A glutamate sits on a strand of ThiS, the thiamine biosynthesis protein from Gemmatimonadota, placing a negative charge beside a stretch of hydrophobic side chains. This mixed surface is the site for the nanobody varied here.

Target sequence: MGLGRSGGGGPEDPGGVTEAMKDETIDITVNGKQRAVPRDASLLELLQSLELDPRAVVVEHNRAIVRRPALGRVKVAAGDAVELVHFVGGG

Starting nanobody: EVQLLESGGGEVQPGGSLRLSCAASGFIFSNSYMSWYRQAPGKQREWVSVISSYGSTIYAESVKGRFTISRDNAKNTLYLQMSSLRAEDTAVYYCARNPMIQDPNTKVSWGQGTLVTVKP

In silico complex, binder last:
Amino acid sequence: MGLGRSGGGGPEDPGGVTEAMKDETIDITVNGKQRAVPRDASLLELLQSLELDPRAVVVEHNRAIVRRPALGRVKVAAGDAVELVHFVGGG
Amino acid sequence: EVQLLESGGGEVQPGGSLRLSCAASGFIFSNSYMSWYRQAPGKQREWVSVISSYGSTIYAESVKGRFTISRDNAKNTLYLQMSSLRAEDTAVYYCARNPMIQDPNTKVSWGQGTLVTVKP
């Protein structure tokens, strides 16, 4: 009865985790600062991740203002520019 | 210091037109988002229109097709052309500068307002 080996079965996969993280996020610019966001995120999901009330923000995506009803339908892509501007609607 | 001075309000008949102006100083106008708001008696202040630094515009549904926001960056002036005016357009109209979210200055800057009265 011999002991076969030990183990060092490679628990480390040097490439796998890095590639999974790249597939899960993209980089955009928000108010001039780079930000990683989930792949296929909508503008509404971006606002939610920043804890912003869509009723209190004006969103400009790639030089076009996006109205509040459309925020859930507009997806961001790598390299997109988003400007978020404070909006006061009566209190 | 931001300064916003509205002018051009007055009394007008239903169906008439007015052009509001807002002279701006104390900031870089061409890089700013600018808005018109209004407040009718007994109501909350409501947003009317915004124009971005790139010239993109949007309007509240109640004024779409009747009002036009514009800017003249050489004159540091914001405009609101109002046409087909109705009694429900009676309000004090405010020029506003909208700051960027998460900048240190988070306050909207307001003018003192100009009264528009549409006679019944």
């Amino acid at each position: 009865m011999g002991l076969g080996r030990s183990g060092g079965g490679g628990p480390e996969d040097p490439g796998g985790v890095t590639e999974a993280m790249k597939d899960e996020t993209i980089d955009i610019t928000v108010n001039g600062k780079q930000r990683a966001v989930p792949r296929d995120a909508s503008l509404l999901e971006l606002l939610q991740s920043l804890e912003l009330d869509p009723r209190a923000v004006v969103v400009e995506h790639n030089r076009a203002i996006v109205r509040r009803p459309a925020l859930g339908r507009v997806k961001v892509a790598a390299g997109d520019a988003v400007e978020l501007v404070h909006f006061v609607g009566g209190g | 210091e931001v300064q916003l001075l509205e002018s051009g309000g007055g009394e007008v008949q239903p169906g008439g037109s007015l052009r509001l102006s807002c002279a701006a100083s104390g900031f870089i106008f061409s890089n700013s988002y600018m808005s018109w708001y209004r407040q009718a008696p007994g109501k909350q202040r409501e947003w009317v229109s915004v124009i971005s630094s790139y010239g993109s515009t949007i309007y509240a549904e109640s004024v779409k097709g009747r009002f036009t926001i514009s800017r003249d960056n050489a004159k540091n002036t914001l405009y609101l052309q109002m046409s087909s005016l109705r009694a429900e357009d009676t309000a004090v109209y405010y020029c506003a500068r909208n700051p960027m979210i998460q900048d240190p200055n988070t306050k909207v800057s307001w003018g003192q307002g100009t009264l528009v009265t549409v006679k019944p």

Every structure and outcome below comes from computational prediction, and nothing is measured in a laboratory. Residues are numbered sequentially along each chain, not by an antibody scheme.

At the start, the binder's CDR1 and CDR2 loops meet that glutamate, E60, while CDR3 runs along target L84 to H86. Each mutant is made from the best design so far, called the template, and compared with it.

## Y33R

Binder Y33, in CDR1, hydrogen-bonds to target E60 and rests against E60 and V85. What happens with a positively charged arginine here?

Prediction: The mutant scores far below the template and cannot be placed reliably on the target. An opposite charge near E60 apparently does not make up for losing the aromatic ring.

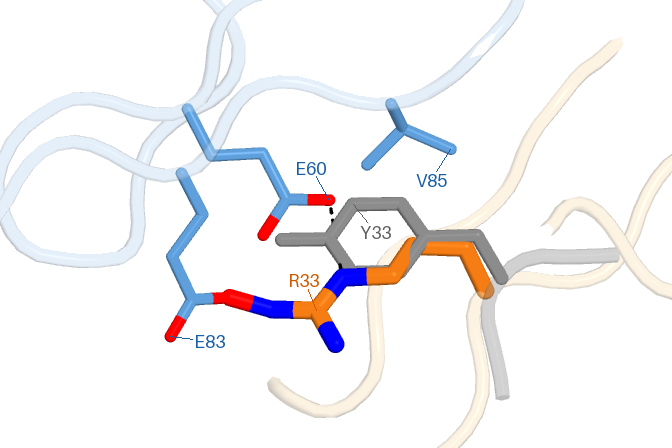
Y33R beside target E60, E83 and V85, with the old side chain gray, the new one orange and target residues blue. The close-ups each come from a single predicted structure, whose polar contacts are dashed; the text goes by what most predictions agree on, which may be fewer bonds.

## I101W

Binder I101, in CDR3, nestles among target L52, V57 and L84 to H86, with backbone hydrogen bonds to N31 and L84. How does a bulky tryptophan fare?

Prediction: It scores about level. Both backbone bonds persist, and the ring meets target V30, L50, L52 and L84, seemingly trading one set of hydrophobic contacts for another.

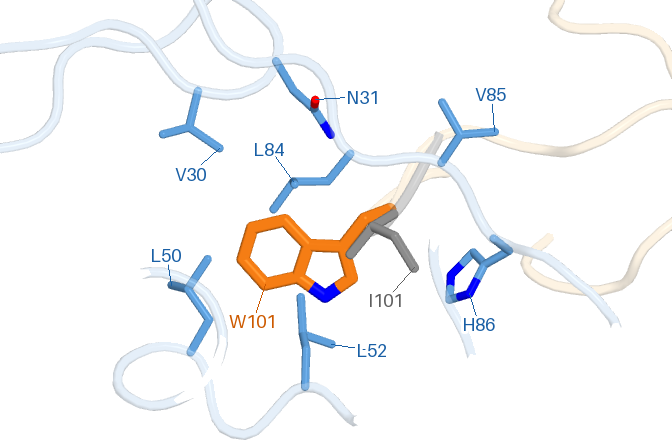
I101W among target V30, N31, L50, L52 and L84 to H86.

## S56R

Binder S56, in CDR2, touches target I65 and hydrogen-bonds to its backbone. What does a long, charged arginine do?

Prediction: The mutation is expected to hurt. No dependable binding arrangement emerges, perhaps because arginine cannot reproduce serine's close approach to the backbone.

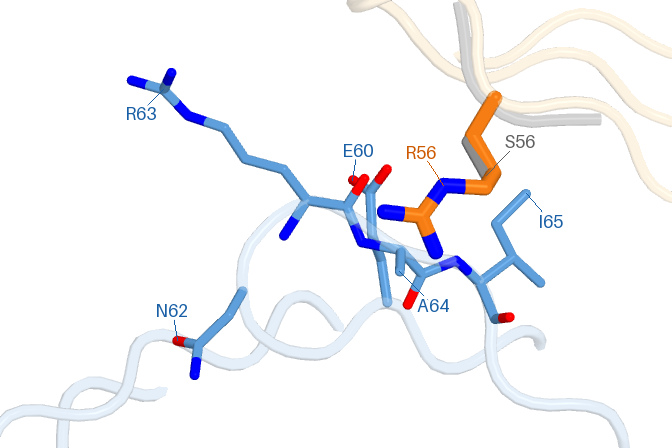
S56R laid onto the template's pose, near target E60 and N62 to I65.

## S56M

Methionine is also long, but uncharged. Can it stand in for binder S56 against target I65?

Prediction: It scores below the template, again with an uncertain placement. Charge alone is therefore unlikely to be the problem, since both replacements add length and remove the hydroxyl.

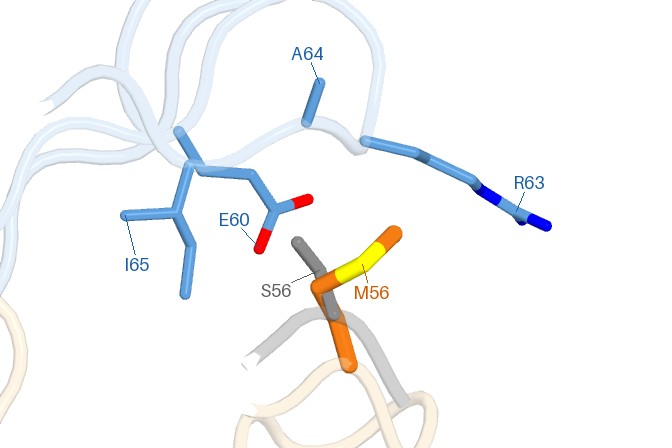
S56M near target E60, R63, A64 and I65.

## I58N

Binder I58, in CDR2, lies against target I65 and R67. Does a polar asparagine change matters?

Prediction: The mutation is computed to be neutral. Asparagine keeps both contacts and hydrogen-bonds to R67, which may offset its smaller hydrophobic surface.

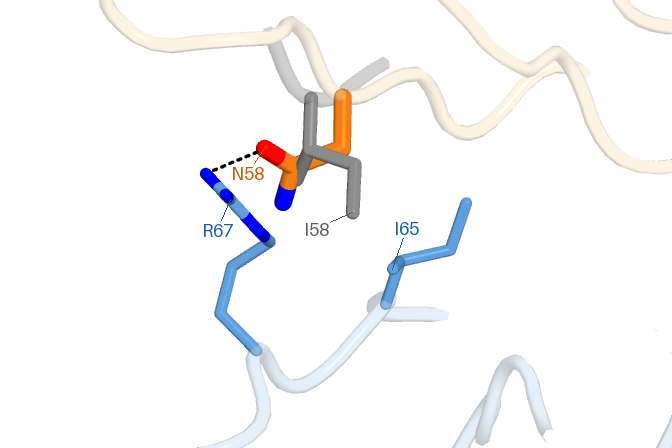
I58N with target I65 and R67.

## Q102I

Binder Q102, in CDR3, only grazes target L50. What comes of a hydrophobic isoleucine?

Prediction: Little difference is expected. Isoleucine merely brushes target N31, so neither side chain appears to contribute much in this template.

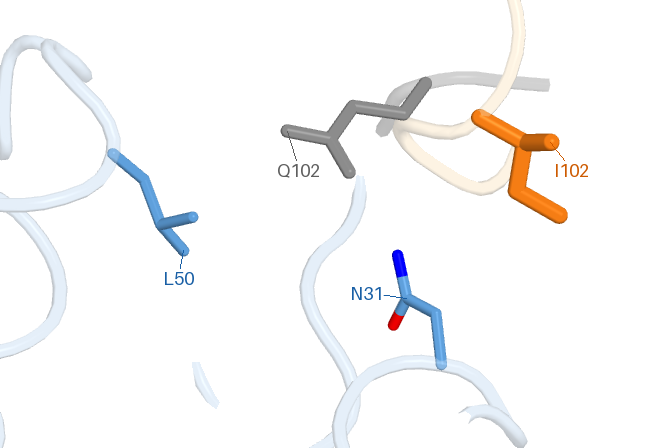
Q102I with target N31 and L50.

## Y33F

The template is still the starting design. Phenylalanine keeps the ring of binder Y33 but lacks the hydroxyl that bonds to target E60. How does that exchange play out?

Prediction: The mutant scores above the template and replaces it. F33 contacts target V58 and E83 as well as E60 and V85, while binder M100 loses touch with E83 and V85. The plain ring may suit this partly hydrophobic patch better than one carrying a hydroxyl.

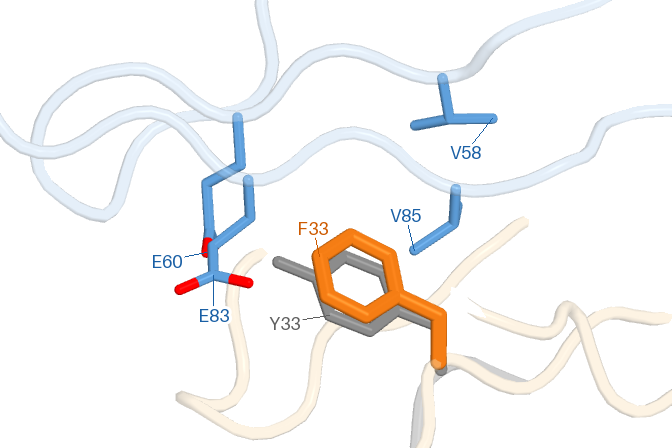
Y33F among target V58, E60, E83 and V85.

## N98W

Binder N98, in CDR3, touches target V85 and hydrogen-bonds to the backbone of H86. What if it becomes tryptophan?

Prediction: The mutant scores alongside the template. The ring reaches target V58, V85, F87 and V88, but the hydrogen bond goes. Among other shifts, binder F33 loses target V58 and E83, and binder W47 loses F87, so gains and losses plausibly cancel.

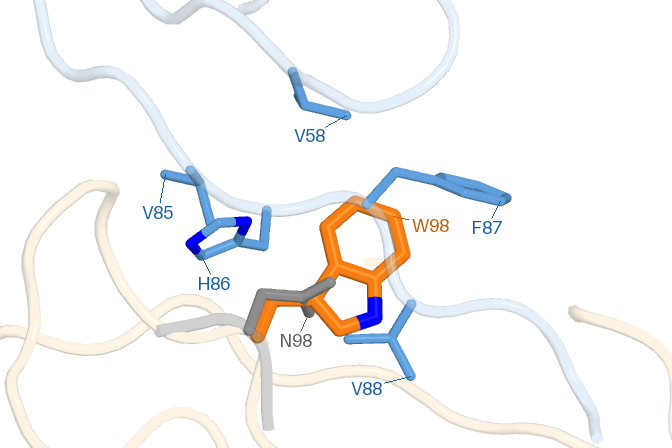
N98W beside target V58 and V85 to V88.

## Y59Q

Binder Y59, in CDR2, hydrogen-bonds to target R67 through its own backbone. Does switching to glutamine matter?

Prediction: The switch is expected neither to help nor to hurt. The bond remains, as is reasonable for a contact that does not use the side chain.

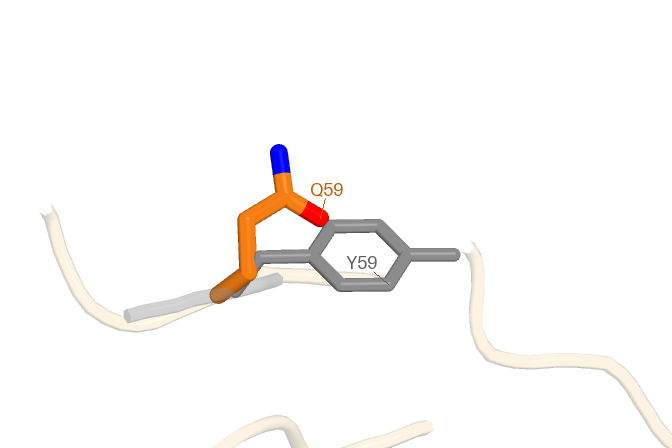
Y59Q, with no target residue close enough to draw.

## Y54S

Binder Y54, in CDR2, leans on target R63. What follows from shrinking it to serine?

Prediction: The mutation is computed to be favorable and joins Y33F in the template. S54 still touches R63 and now hydrogen-bonds to target E60, while binder V50 gains contact with target F87. The short side chain probably puts its hydroxyl where the carboxylate can use it.

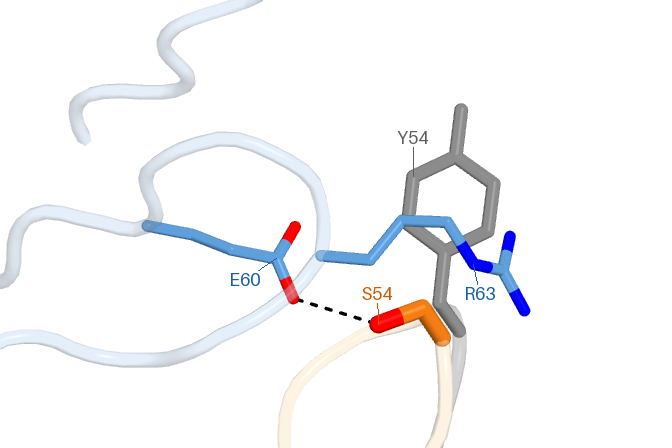
Y54S with target E60 and R63.

## S54G

Binder S54 now engages target E60 and R63. How does glycine, flexible and without a side chain, compare?

Prediction: It scores below the template. Position 54 loses any stable contact, and binder V50 slips from target F87. This supports the idea that serine contributes its hydroxyl as well as its small size.

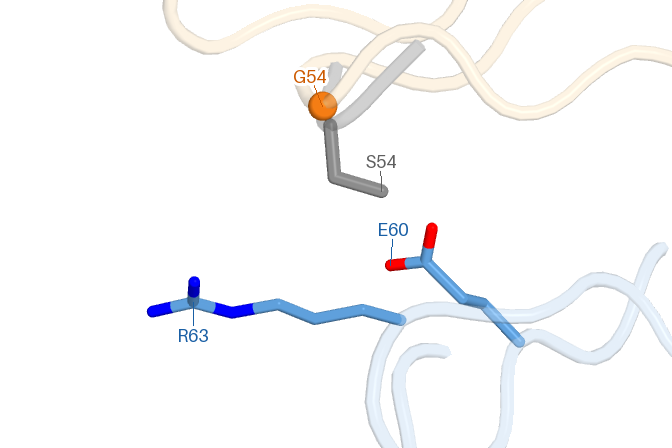
S54G with target E60 and R63.

## F33I

Binder F33 spans target V58, E60, E83 and V85. Can isoleucine, hydrophobic but branched, do the same job?

Prediction: The mutation is expected to hurt greatly. I33 reaches only V85, although binder S54 gains a hydrogen bond to the backbone of target R63. Covering this patch seems to take a broad, flat ring.

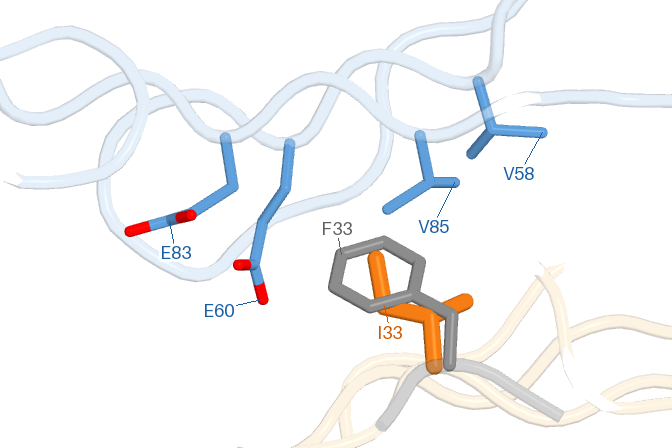
F33I among target V58, E60, E83 and V85.

## N98L

Binder N98 still touches target V85 and bonds to the H86 backbone. What about leucine, similar in size but nonpolar?

Prediction: Leucine is expected to help, and this mutant becomes the template. L98 keeps only the V85 contact, while binder V108 and W110 lose target H86 and V88, respectively. The contacts do not explain the gain, though leucine may be easier than an amide to bury beside valine.

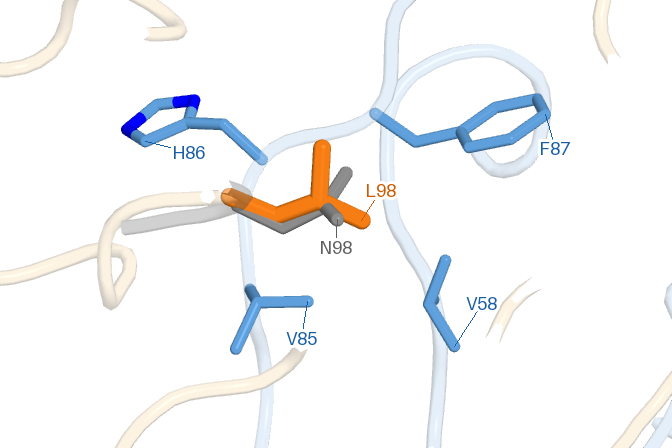
N98L beside target V58, V85, H86 and F87.

## V50T

Binder V50, in CDR2, lightly skims target V58, I65 and F87. What does threonine, alike in shape but polar, change?

Prediction: The two score about the same. Threonine skims I65 and F87, and such light contact probably leaves polarity unimportant.

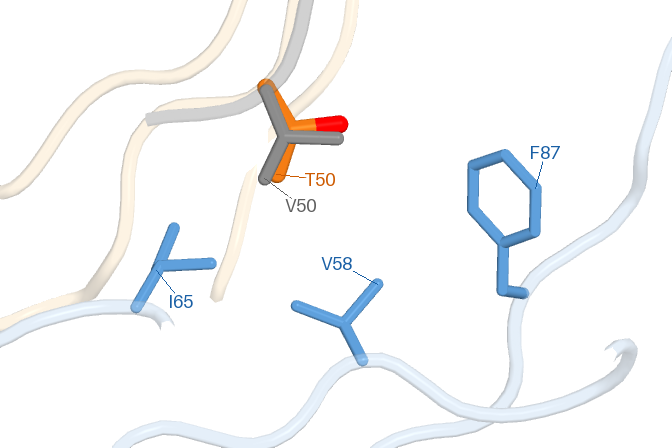
V50T near target V58, I65 and F87.

## S52V

Binder S52, in CDR2, hydrogen-bonds to target E60 and touches I65. How does valine fare between these charged and hydrophobic neighbors?

Prediction: It is computed to be strongly unfavorable, and the complex has no trustworthy arrangement. Valine removes a partner for E60 and adds a branch, and both may contribute.

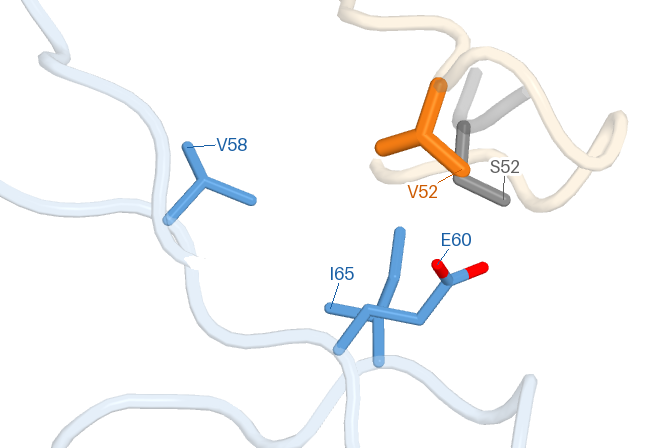
S52V near target V58, E60 and I65.

## F33Y

Binder F33 covers target V58, E60, E83 and V85. With S54 and L98 now in the binder, what does restoring tyrosine do?

Prediction: The mutant scores far below the template. Y33 regains its hydrogen bond to E60 but loses E83, and binder S56 loses target A64. The bond evidently may not repay the cost of accommodating this hydroxyl.

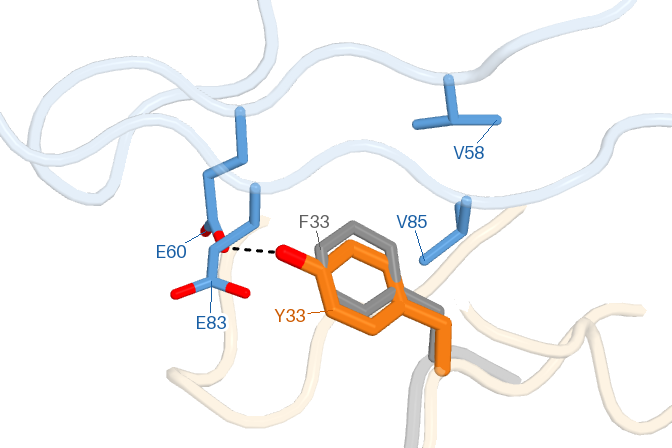
F33Y among target V58, E60, E83 and V85.

## S52T

Threonine keeps the hydroxyl that binder S52 offers target E60 and adds a methyl group. What is the effect?

Prediction: The mutation is computed to be unfavorable, though less so than valine. T52 still bonds to E60 and touches I65, but binder S56 shifts its hydrogen bond from the backbone of target I65 to that of R63. The branch probably nudges the loop aside.

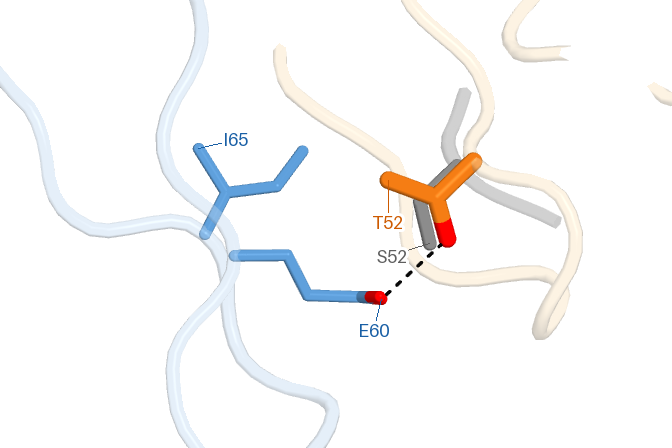
S52T with target E60 and I65.

## I58V

Binder I58 still rests on target I65 and R67. Does trimming it to valine register?

Prediction: Valine scores on a par with isoleucine. Both contacts survive, suggesting that the extra carbon is dispensable.

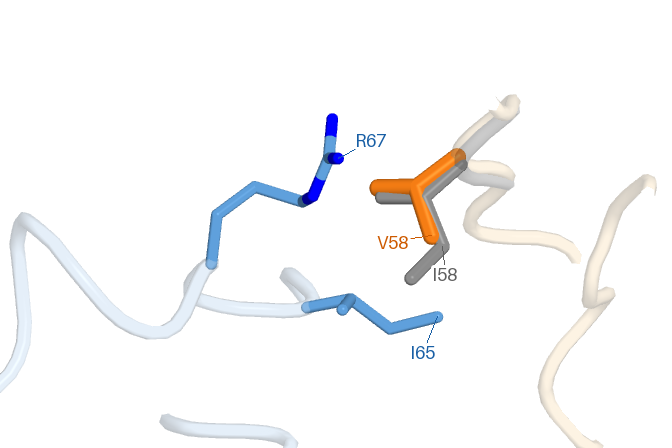
I58V with target I65 and R67.

## T106A

Binder T106, in CDR3, sits against target H86. What happens with the smaller alanine?

Prediction: The effect is computed to be negligible. A106 still meets H86, and binder W110 regains target V88, so threonine's hydroxyl appears unnecessary.

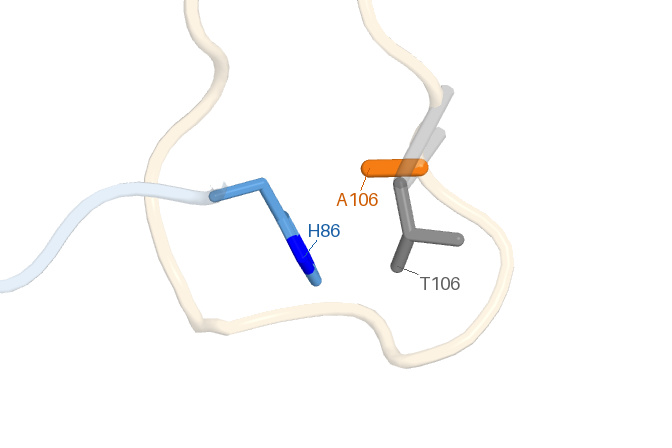
T106A with target H86.

## The resulting design

Best sequence overall: EVQLLESGGGEVQPGGSLRLSCAASGFIFSNSFMSWYRQAPGKQREWVSVISSSGSTIYAESVKGRFTISRDNAKNTLYLQMSSLRAEDTAVYYCARLPMIQDPNTKVSWGQGTLVTVKP

It carries Y33F, Y54S and N98L, scores far above the start, and has a confidently predicted interface.

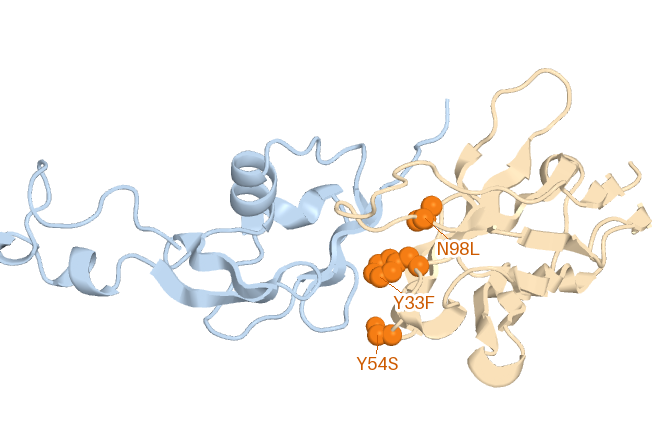
The final complex, with the target pale blue, the binder pale orange and side chains that differ from the start as orange spheres.

## What ThiS wants from a binder

Around target E60, the predictions favor a division of labor. Phenylalanine at binder position 33 covers the patch from V58 to V85 on the target's surface, while serines at binder 52 and 54 hydrogen-bond to the carboxylate. Another serine, at 56, reaches the backbone of target I65.

Along the target strand from L84 to H86, they favor leucine at binder 98, backbone pairing through binder P99 and I101, and a sizable hydrophobic side chain at 101. Framework residues Y37 and W47 meet target V88 and F87, though no mutant tests them. Binder positions 50, 58, 59, 102 and 106 tolerate the mutations tried.

The predictions argue against arginine, isoleucine or tyrosine at binder 33, branched side chains at 52, glycine or tyrosine at 54, and long side chains at 56.